# Reshaping a nanobody interface against a bacterial oxidoreductase

The starting design was a nanobody modelled against a patch of helices and strands on its target, a bacterial NAD(P)H-dependent oxidoreductase. All structures and binding effects described here were computed, not measured in a laboratory.

Target sequence: MKITVLVGNPGAKSRTLALAQSLAEAIVSRLGLDDAAVQTIDLADHASELFDWGSATVSAFNTAVAGSDLVLVASPTYKAAYTGMLKAFLDRYDTNGLAGVIAIPVMTGGSPAHMLAPDTTLRPLLVELGASVPTRSLYVMTSQLDGMDAIFSQWLDANERALAGALRIPA

Starting nanobody: QVQLQESGGGLVQAGGSLRLSCKASGIIFKEYFMTWYRQAPGKERELVALILSLGFALTVDSVKGRFTISRDNVQNTVYLEMNNLKPEDTAVYYCNARGLVSGANYWGQGTQVTVSS

Modelled complex:
């Protein structure tokens, strides 16, 4: 099983990156996926190449995401939505370019006013690209990051069955 | 101290094969994607093949079907298998390591590949 953590934060080594990596670890542990291969792609480190359609590096990242069984797609909340940088990366796919991928939208923000941003903005984008999004999206306020283990446990309790079913994991 | 050490270059006749190796030390290898570049005399350095930490690979069209990139994350080594070599493949081949989640960028010193008629 191949799992990719894709992070669309403009700043490298962001709190959004840390959250998404920790969620991937929590999923691996909860679902018993000890032999899953996990990789992280932090778009901040490659921002200058995102609009270069000839970039071999960004093209390889596109292929790696599309070839994953599970992708955590993570963004801070900018203007009630995902970042333009994440959109620039995702715009490189054709329609159905993520067919066969199971995706989890993950967003961080500073206000409960945007708690539905992942489901109203990022989920529709991923579905347009052909991904399956079997779980609720995860929105975590930056003030809650010290307690994220409890947040992950509660999210997994609610979503574990749907996620395991989509990934074809025996119970 | 980060080191990338290429080996396996040499002189080979057209139609022959070579396997290049690049051993990495001083990095957490699985956190890096690895790239082979080449530079022919009088030309700019060009990307040949790239491989991510989980084995997703890309090769450029000019070598597709002839060159294969692979990596061994236990031995911290990336490989370039070069088959059906042509004189236009003659170049210095460079190993490159770039961080997946960092701005780190390291280069080896290169290994010469010479393909004769």
């Amino acid at each position: 099983m191949k799992i990719t953590v894709l992070v669309g934060n403009p700043g490298a080594k962001s709190r959004t990156l840390a959250l998404a990596q920790s969620l991937a670890e929590a999923i691996v542990s909860r679902l018993g996926l000890d032999d899953a291969a996990v990789q992280t792609i932090d778009l901040a480190d490659h921002a200058s190449e995102l609009f270069d359609w000839g970039s071999a590096t960004v093209s390889a990242f596109n292929t790696a995401v599309a070839g994953s069984d599970l992708v955590l797609v993570a963004s801070p909340t900018y203007k009630a939505a995902y970042t333009g940088m994440l959109k620039a990366f995702l715009d490189r796919y054709d329609t159905n370019g993520l067919a066969g991928v199971i995706a989890i939208p993950v967003m961080t923000g500073g206000s409960p006013a945007h708690m539905l941003a992942p489901d109203t903005t990022l989920r529709p984008l991923l579905v347009e690209l052909g991904a399956s999004v079997p779980t609720r999206s995860l929105y975590v306020m930056t003030s809650q990051l010290d307690g994220m283990d409890a947040i992950f446990s509660q999210w997994l309790d609610a979503n574990e069955r749907a996620l395991a079913g989509a990934l074809r994991i025996p119970a | 101290q980060v080191q990338l050490q290429e080996s396996g270059g040499g002189l080979v006749q057209a139609g022959g094969s070579l396997r290049l190796s690049c051993k990495a030390s001083g990095i957490i290898f699985k956190e890096y994607f690895m790239t082979w570049y080449r530079q022919a005399p009088g030309k700019e350095r060009e990307l040949v093949a790239l491989i991510l930490s989980l084995g997703f690979a890309l090769t450029v069209d000019s070598v597709k079907g002839r060159f294969t990139i692979s990596r061994d994350n236990v031995q911290n080594t990336v490989y370039l298998e070069m088959n059906n070599l042509k004189p236009e493949d003659t170049a210095v081949y460079y190993c490159n390591a770039r961080g997946l989640v960092s701005g780190a960028n390291y280069w080896g010193q290169g290994t010469q590949v010479t393909v004769s008629s």

Numbering is sequential along each chain, rather than by an antibody scheme. Binder residues F33 in CDR1, L52 in CDR2 and L100 in CDR3 converged on target F61. Framework L47 and CDR2 residues L50, F56 and L58 lay along the same target helix, while binder S53 and L54 reached a strand at target Q39. In CDR3, L100 formed a backbone-to-backbone hydrogen bond with target D42, and R98 made a salt bridge with target E49.

Each variant was built from and compared with the incumbent, the best design up to that point.

## 1. L58K

Binder L58 rested against helical target residues S59 and A60. Replacing it with lysine weakened predicted affinity, and the starting design was retained. No reliable pose emerged, so the cause was uncertain, although a flexible, charged side chain may have packed less well in this setting.

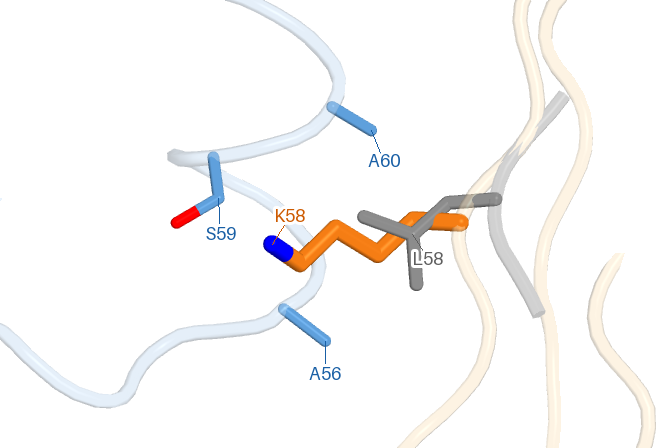
L58K beside target A56, S59 and A60, with the old side chain gray, the new one orange and target residues blue. Each close-up shows one of several predicted models, with close polar atoms joined by dashes; the description keeps to bonds found in a majority of the models.

## 2. L100M

Besides its backbone bond, binder L100 touched target F61. L100M was approximately neutral for predicted binding and was not kept. Methionine lost the F61 contact but preserved the bond to target D42, which needs no particular side-chain group.

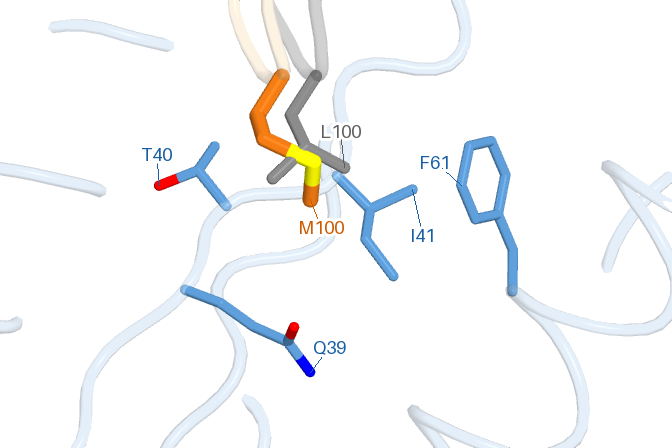
L100M with target Q39, T40, I41 and F61.

## 3. F33I

The ring of binder F33 lay against target H46, T57 and F61. Following F33I, the target was predicted to be bound better than by the incumbent, and the mutation was carried forward.

Isoleucine touched only F61, but binder L50 gained packing against target A56, as did binder R98 against target H46. The backbone bond to target D42 was lost. A smaller hydrophobic residue may have let its neighbors settle more favorably.

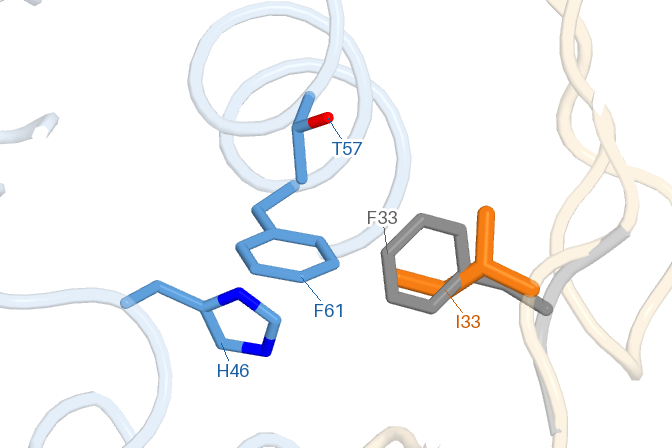
F33I with target H46, T57 and F61.

## 4. L58K

With I33 in place, binder L58 still contacted target S59 and A60. The computed effect of L58K on affinity was again detrimental, and leucine stayed. The complex could not be modelled with confidence, and F33I alone had evidently not made lysine acceptable.

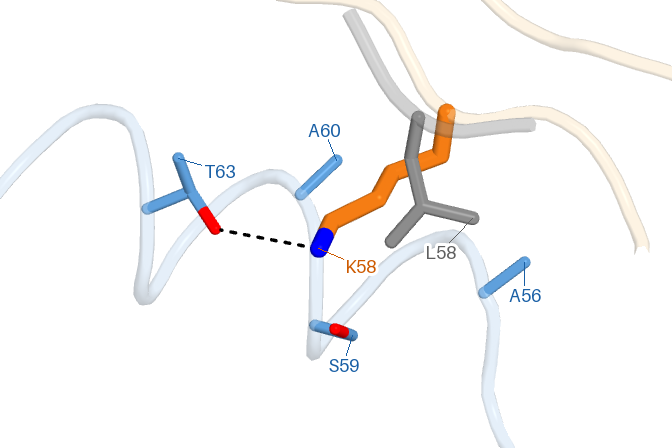
L58K with target A56, S59, A60 and T63.

## 5. F56Y, L58F and S102G

Binder F56 touched target K2, A64 and G67, binder L58 met target S59 and A60, and binder S102 shared a backbone hydrogen bond with target D45. When the three mutations were introduced, predicted affinity fell, and they were discarded. Without a dependable pose, added bulk in CDR2 and glycine's flexibility in CDR3 both remained possible causes.

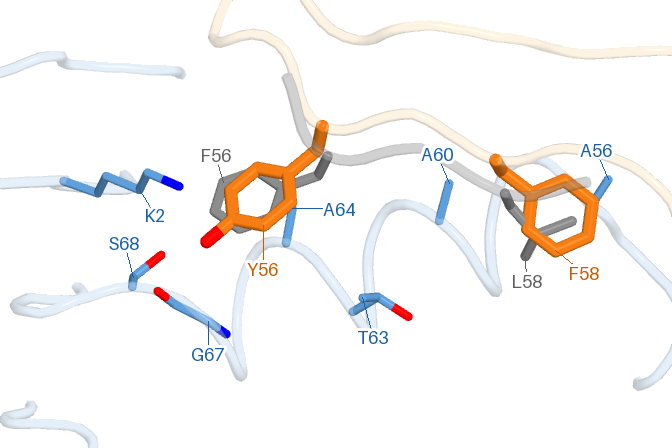
F56Y and L58F with target K2, A60, A64 and G67.

## 6. L52Y

In the incumbent, binder L52 packed against target Q39 and F61. L52Y greatly weakened predicted affinity and was rejected. The variant had no well-defined placement. Tyrosine's larger ring and polar hydroxyl may have fitted poorly where target strand and helix met.

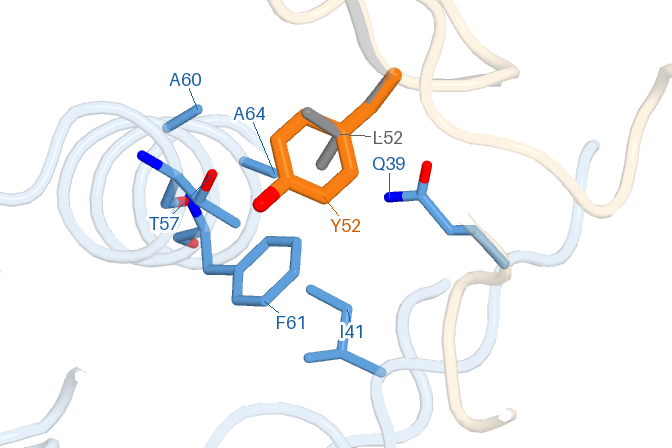
L52Y laid onto the earlier design's pose, with target Q39, I41, A60 and F61.

## 7. L58K, L100M and V101S

Binder L58 contacted target S59 and A60, binder L100 touched target F61, and binder V101 lay over target T40 and D42. Together, the mutations were a large gain for predicted binding, and all three entered the incumbent.

K58 packed against target S59, and S101 against target T40. M100 reached target Q39 and I41 and restored the backbone pairing with target D42, while binder G99 and M100 both gained backbone hydrogen bonds to target H46. In CDR2, F56 exchanged target K2 for T63, L54 picked up K2, and L50 left target A60.

CDR3 may have seated more closely along the strand. No single mutation could be credited: L58K and L100M had not helped separately, and V101S was never tested alone.

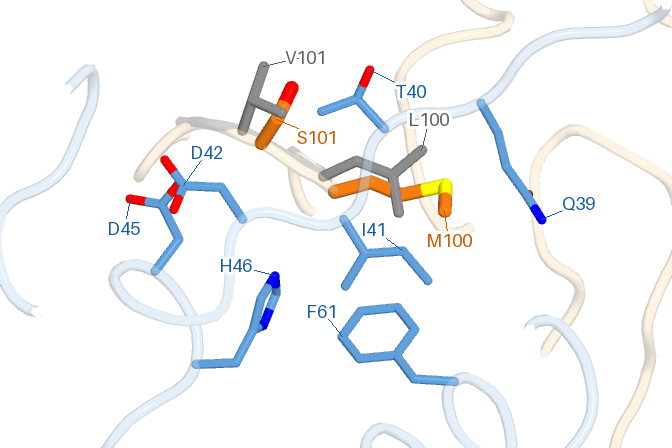
L100M and V101S with target Q39, T40, I41, D42 and H46.

## 8. F56W, G99F and S102H

Binder F56 now touched target T63 and A64, while binder G99 and S102 made backbone hydrogen bonds to target H46 and D45, respectively. Following these mutations, the target was expected to be bound far worse, and the incumbent stood. No trustworthy pose was obtained. All three residues grew, and replacing glycine may have disturbed the loop's conformation, although that change was not isolated.

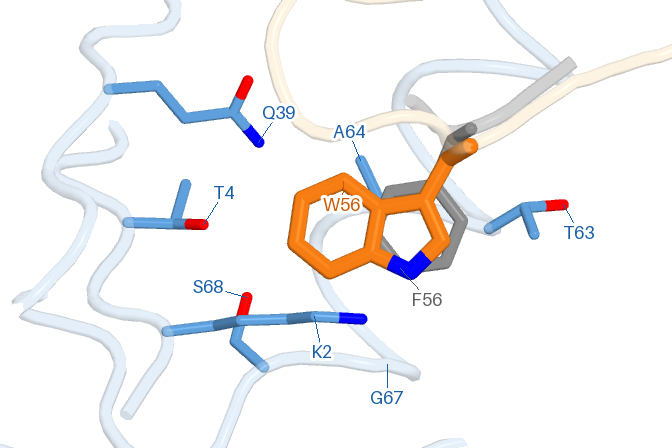
F56W with target K2, T63, A64 and G67.

## 9. L52Y, L54M and F56W

In CDR2, L52 contacted target A60 and F61, L54 met target K2, A37 and Q39, and F56 covered target T63 and A64. The combined effect on predicted affinity was strongly detrimental, and none was kept. The binding geometry was unresolved, but the earlier result for L52Y suggested that tyrosine could account for much of the loss.

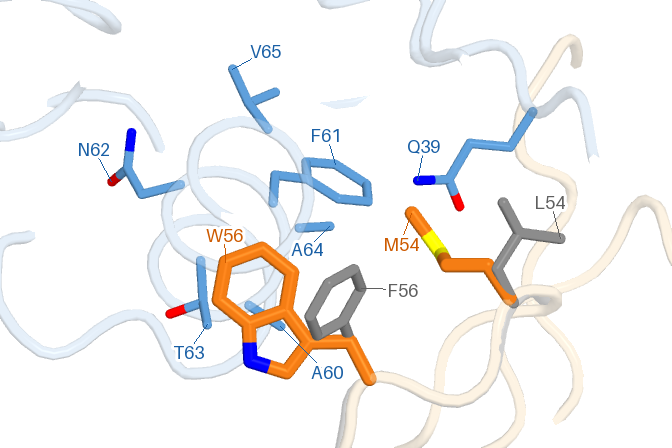
F56W and L54M laid onto the earlier design's pose, with target Q39, F61, T63 and A64.

## 10. S102F

Binder S102 engaged target D45 through a backbone hydrogen bond. With phenylalanine in its place, computed affinity fell, so serine remained. The bond survived, but binder M100 lost target I41 and binder L54 lost target K2. The hydrophobic ring may have suited this polar edge poorly and shifted the nanobody.

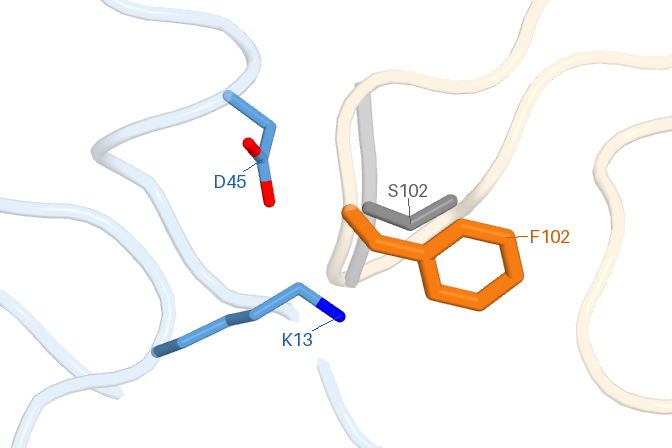
S102F with target K13 and D45.

## 11. S101T

Binder S101 sat against T40 on the target strand. S101T sharply weakened modelled affinity and was dropped. Threonine touched target D42 as well as T40, but binder S53 lost its hydrogen bond to target Q39, and binder L54 and M100 lost target K2 and I41, respectively. One added methyl group may have been enough to unsettle the surrounding fit.

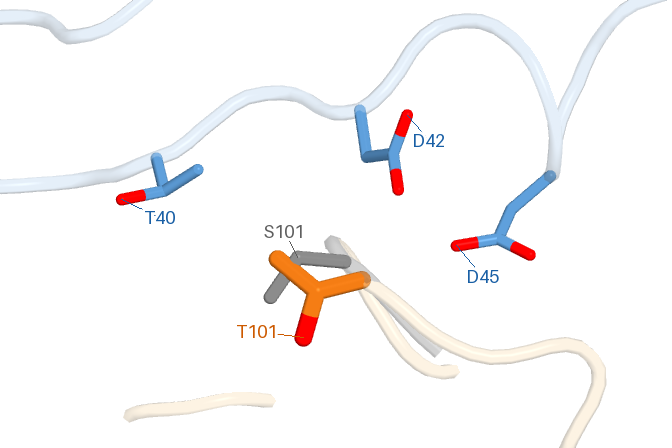
S101T with target T40, D42 and D45.

## 12. I33L, L50S and F56Y

All three binder positions faced one helix: I33 at target F61, L50 at target A56 and T57, and F56 at target T63 and A64. The set was a large loss for predicted binding and was discarded. No convincing pose remained. Serine may have removed useful hydrophobic packing, but its effect could not be separated from the others.

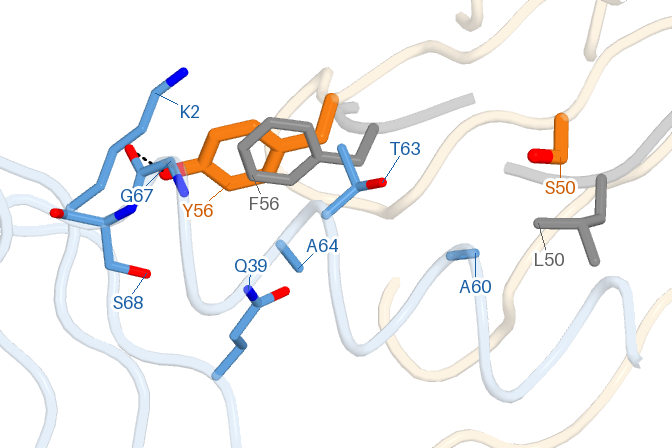
F56Y and L50S with target K2, A60, T63 and A64.

## 13. F56I

Binder F56 presented its ring to target T63 and A64. Following F56I, the target was predicted to be bound far better, and this variant became the incumbent.

Isoleucine kept both contacts and added target A60. Binder K58 gained a hydrogen bond to target T63, although binder L54 lost target K2. The compact, branched side chain probably matched the small alanines on this helix better than a broad ring, allowing the nearby lysine to reach a polar partner.

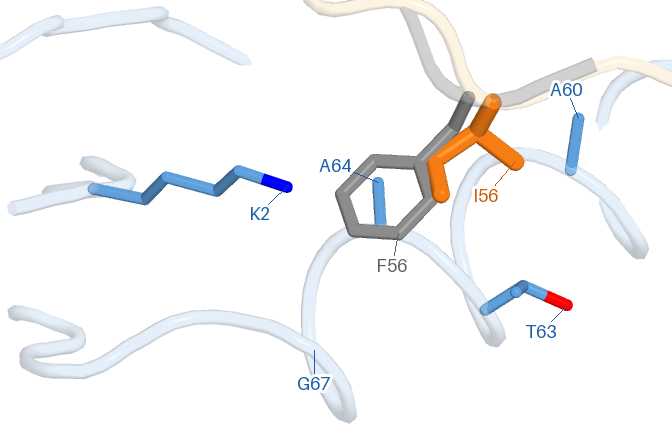
F56I with target K2, A60, T63, A64 and G67.

## 14. S101I

Binder S101 still rested on target T40. The predicted effect of S101I on affinity was severely detrimental, and serine was retained. Isoleucine kept that contact, but binder G99 and M100 both lost their backbone hydrogen bonds to target H46. As with threonine, branching close to the backbone may have prevented CDR3 from seating well.

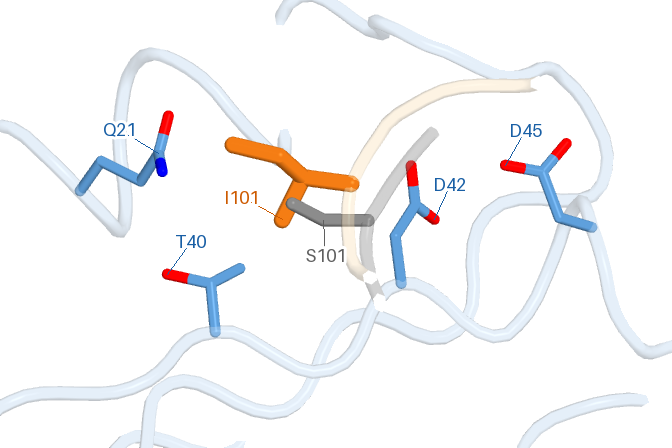
S101I with target Q21, T40, D42 and D45.

## 15. S53V

Binder S53, in CDR2, only grazed target Q39. When valine replaced it, predicted affinity fell steeply, and the mutation was rejected. Valine made no persistent target contact, and binder M100 lost its backbone pairing with target D42. Serine may have supported the loop's shape, but the local contacts did not explain so large an effect.

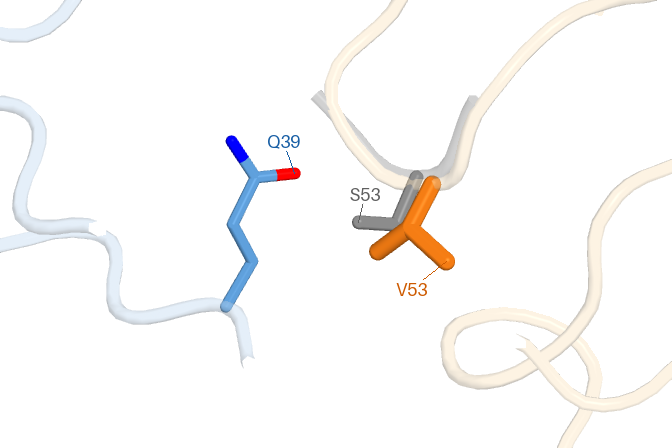
S53V with target Q39.

## 16. I33V, L50I and S101R

Binder I33 touched target F61, binder L50 met target A56 and T57, and binder S101 contacted target T40. These mutations greatly weakened expected affinity, leaving the incumbent unchanged. The variant could not be placed reliably. Arginine was a plausible cause, given the results for other large residues at 101, but altered helix packing could also have contributed.

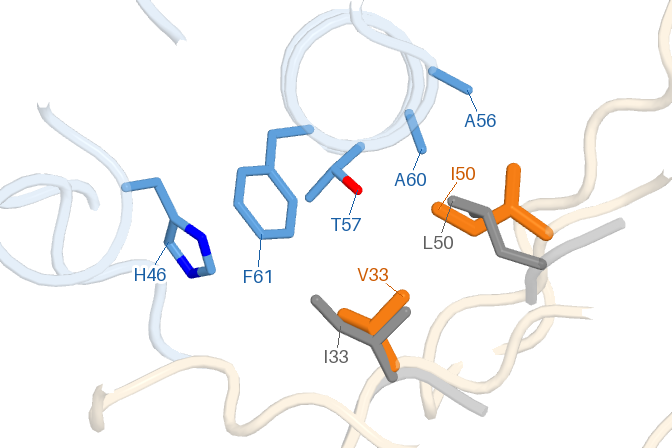
L50I and I33V with target A56, T57, A60 and F61.

## 17. R98Q

Binder R98 packed against target H46 and paired its charge with target E49. R98Q was roughly binding-neutral in the prediction, and arginine stayed. Glutamine preserved the packing without the salt bridge. The charge pair may have contributed little, as often happens when water competes for both partners.

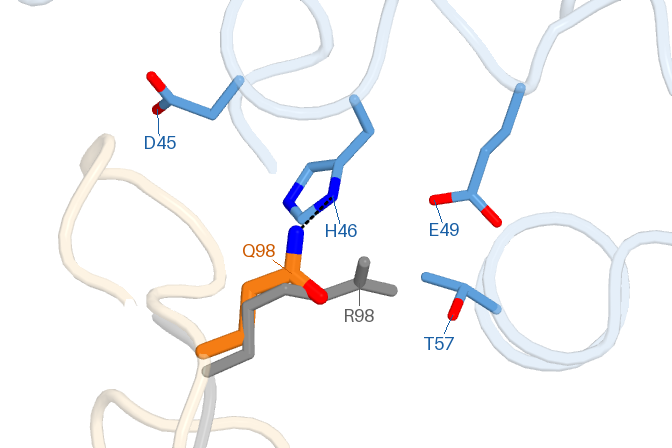
R98Q with target D45, H46, E49 and T57.

## 18. S102H

Binder S102 still shared its backbone hydrogen bond with target D45. Following S102H, the target was predicted to be bound about as well as by the incumbent, which was kept. The bond persisted. Histidine's polar ring may have suited this edge better than phenylalanine, although the two were tested in different incumbents.

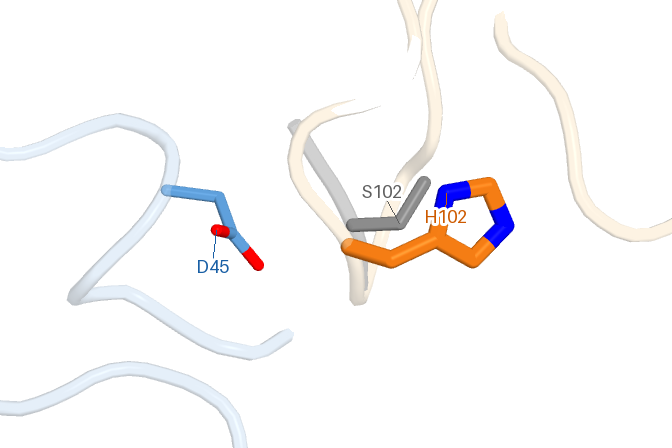
S102H with target D45.

## The final design and what the target favored

The best design was variant 13, carrying F33I, F56I, L58K, L100M and V101S. Its predicted binding was far better than that of the starting design, and its interface was modelled with confidence.

Final nanobody: QVQLQESGGGLVQAGGSLRLSCKASGIIFKEYIMTWYRQAPGKERELVALILSLGIAKTVDSVKGRFTISRDNVQNTVYLEMNNLKPEDTAVYYCNARGMSSGANYWGQGTQVTVSS

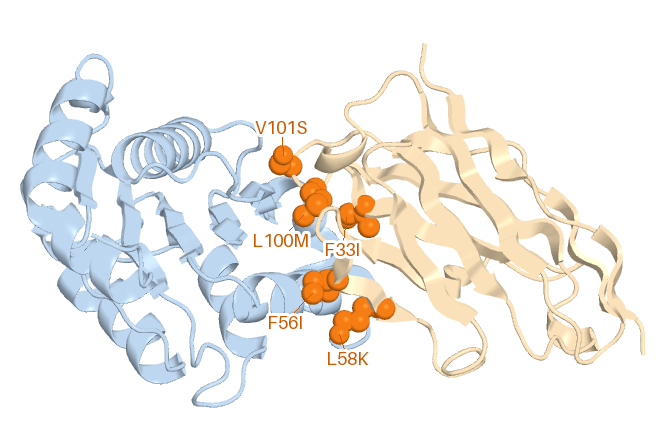
The final complex, with the target pale blue, the binder pale orange and side chains that differ from the start as orange spheres.

Along the target helix from A56 to A64, the predictions favored aliphatic binder side chains. Isoleucine outperformed phenylalanine at both 33 and 56, while leucines at 47, 50 and 52 completed the surface. Binder K58 ultimately hydrogen-bonded to target S59 and T63, but it had been favored only when introduced with M100 and S101.

At the target strand, the favored CDR3 arrangement was G99, M100 and S101. It provided backbone hydrogen bonds to target D42 and H46, with methionine packed against target Q39, I41 and F61. The flanking binder positions were more permissive, accepting glutamine at 98 and histidine at 102.

The predictions argued against tyrosine at binder position 52, phenylalanine at 102, and branched replacements for the serines at 53 and 101. Overall, they favored compact hydrophobic packing around target F61, combined with small residues that appeared to let the CDR3 backbone reach its hydrogen-bonding partners.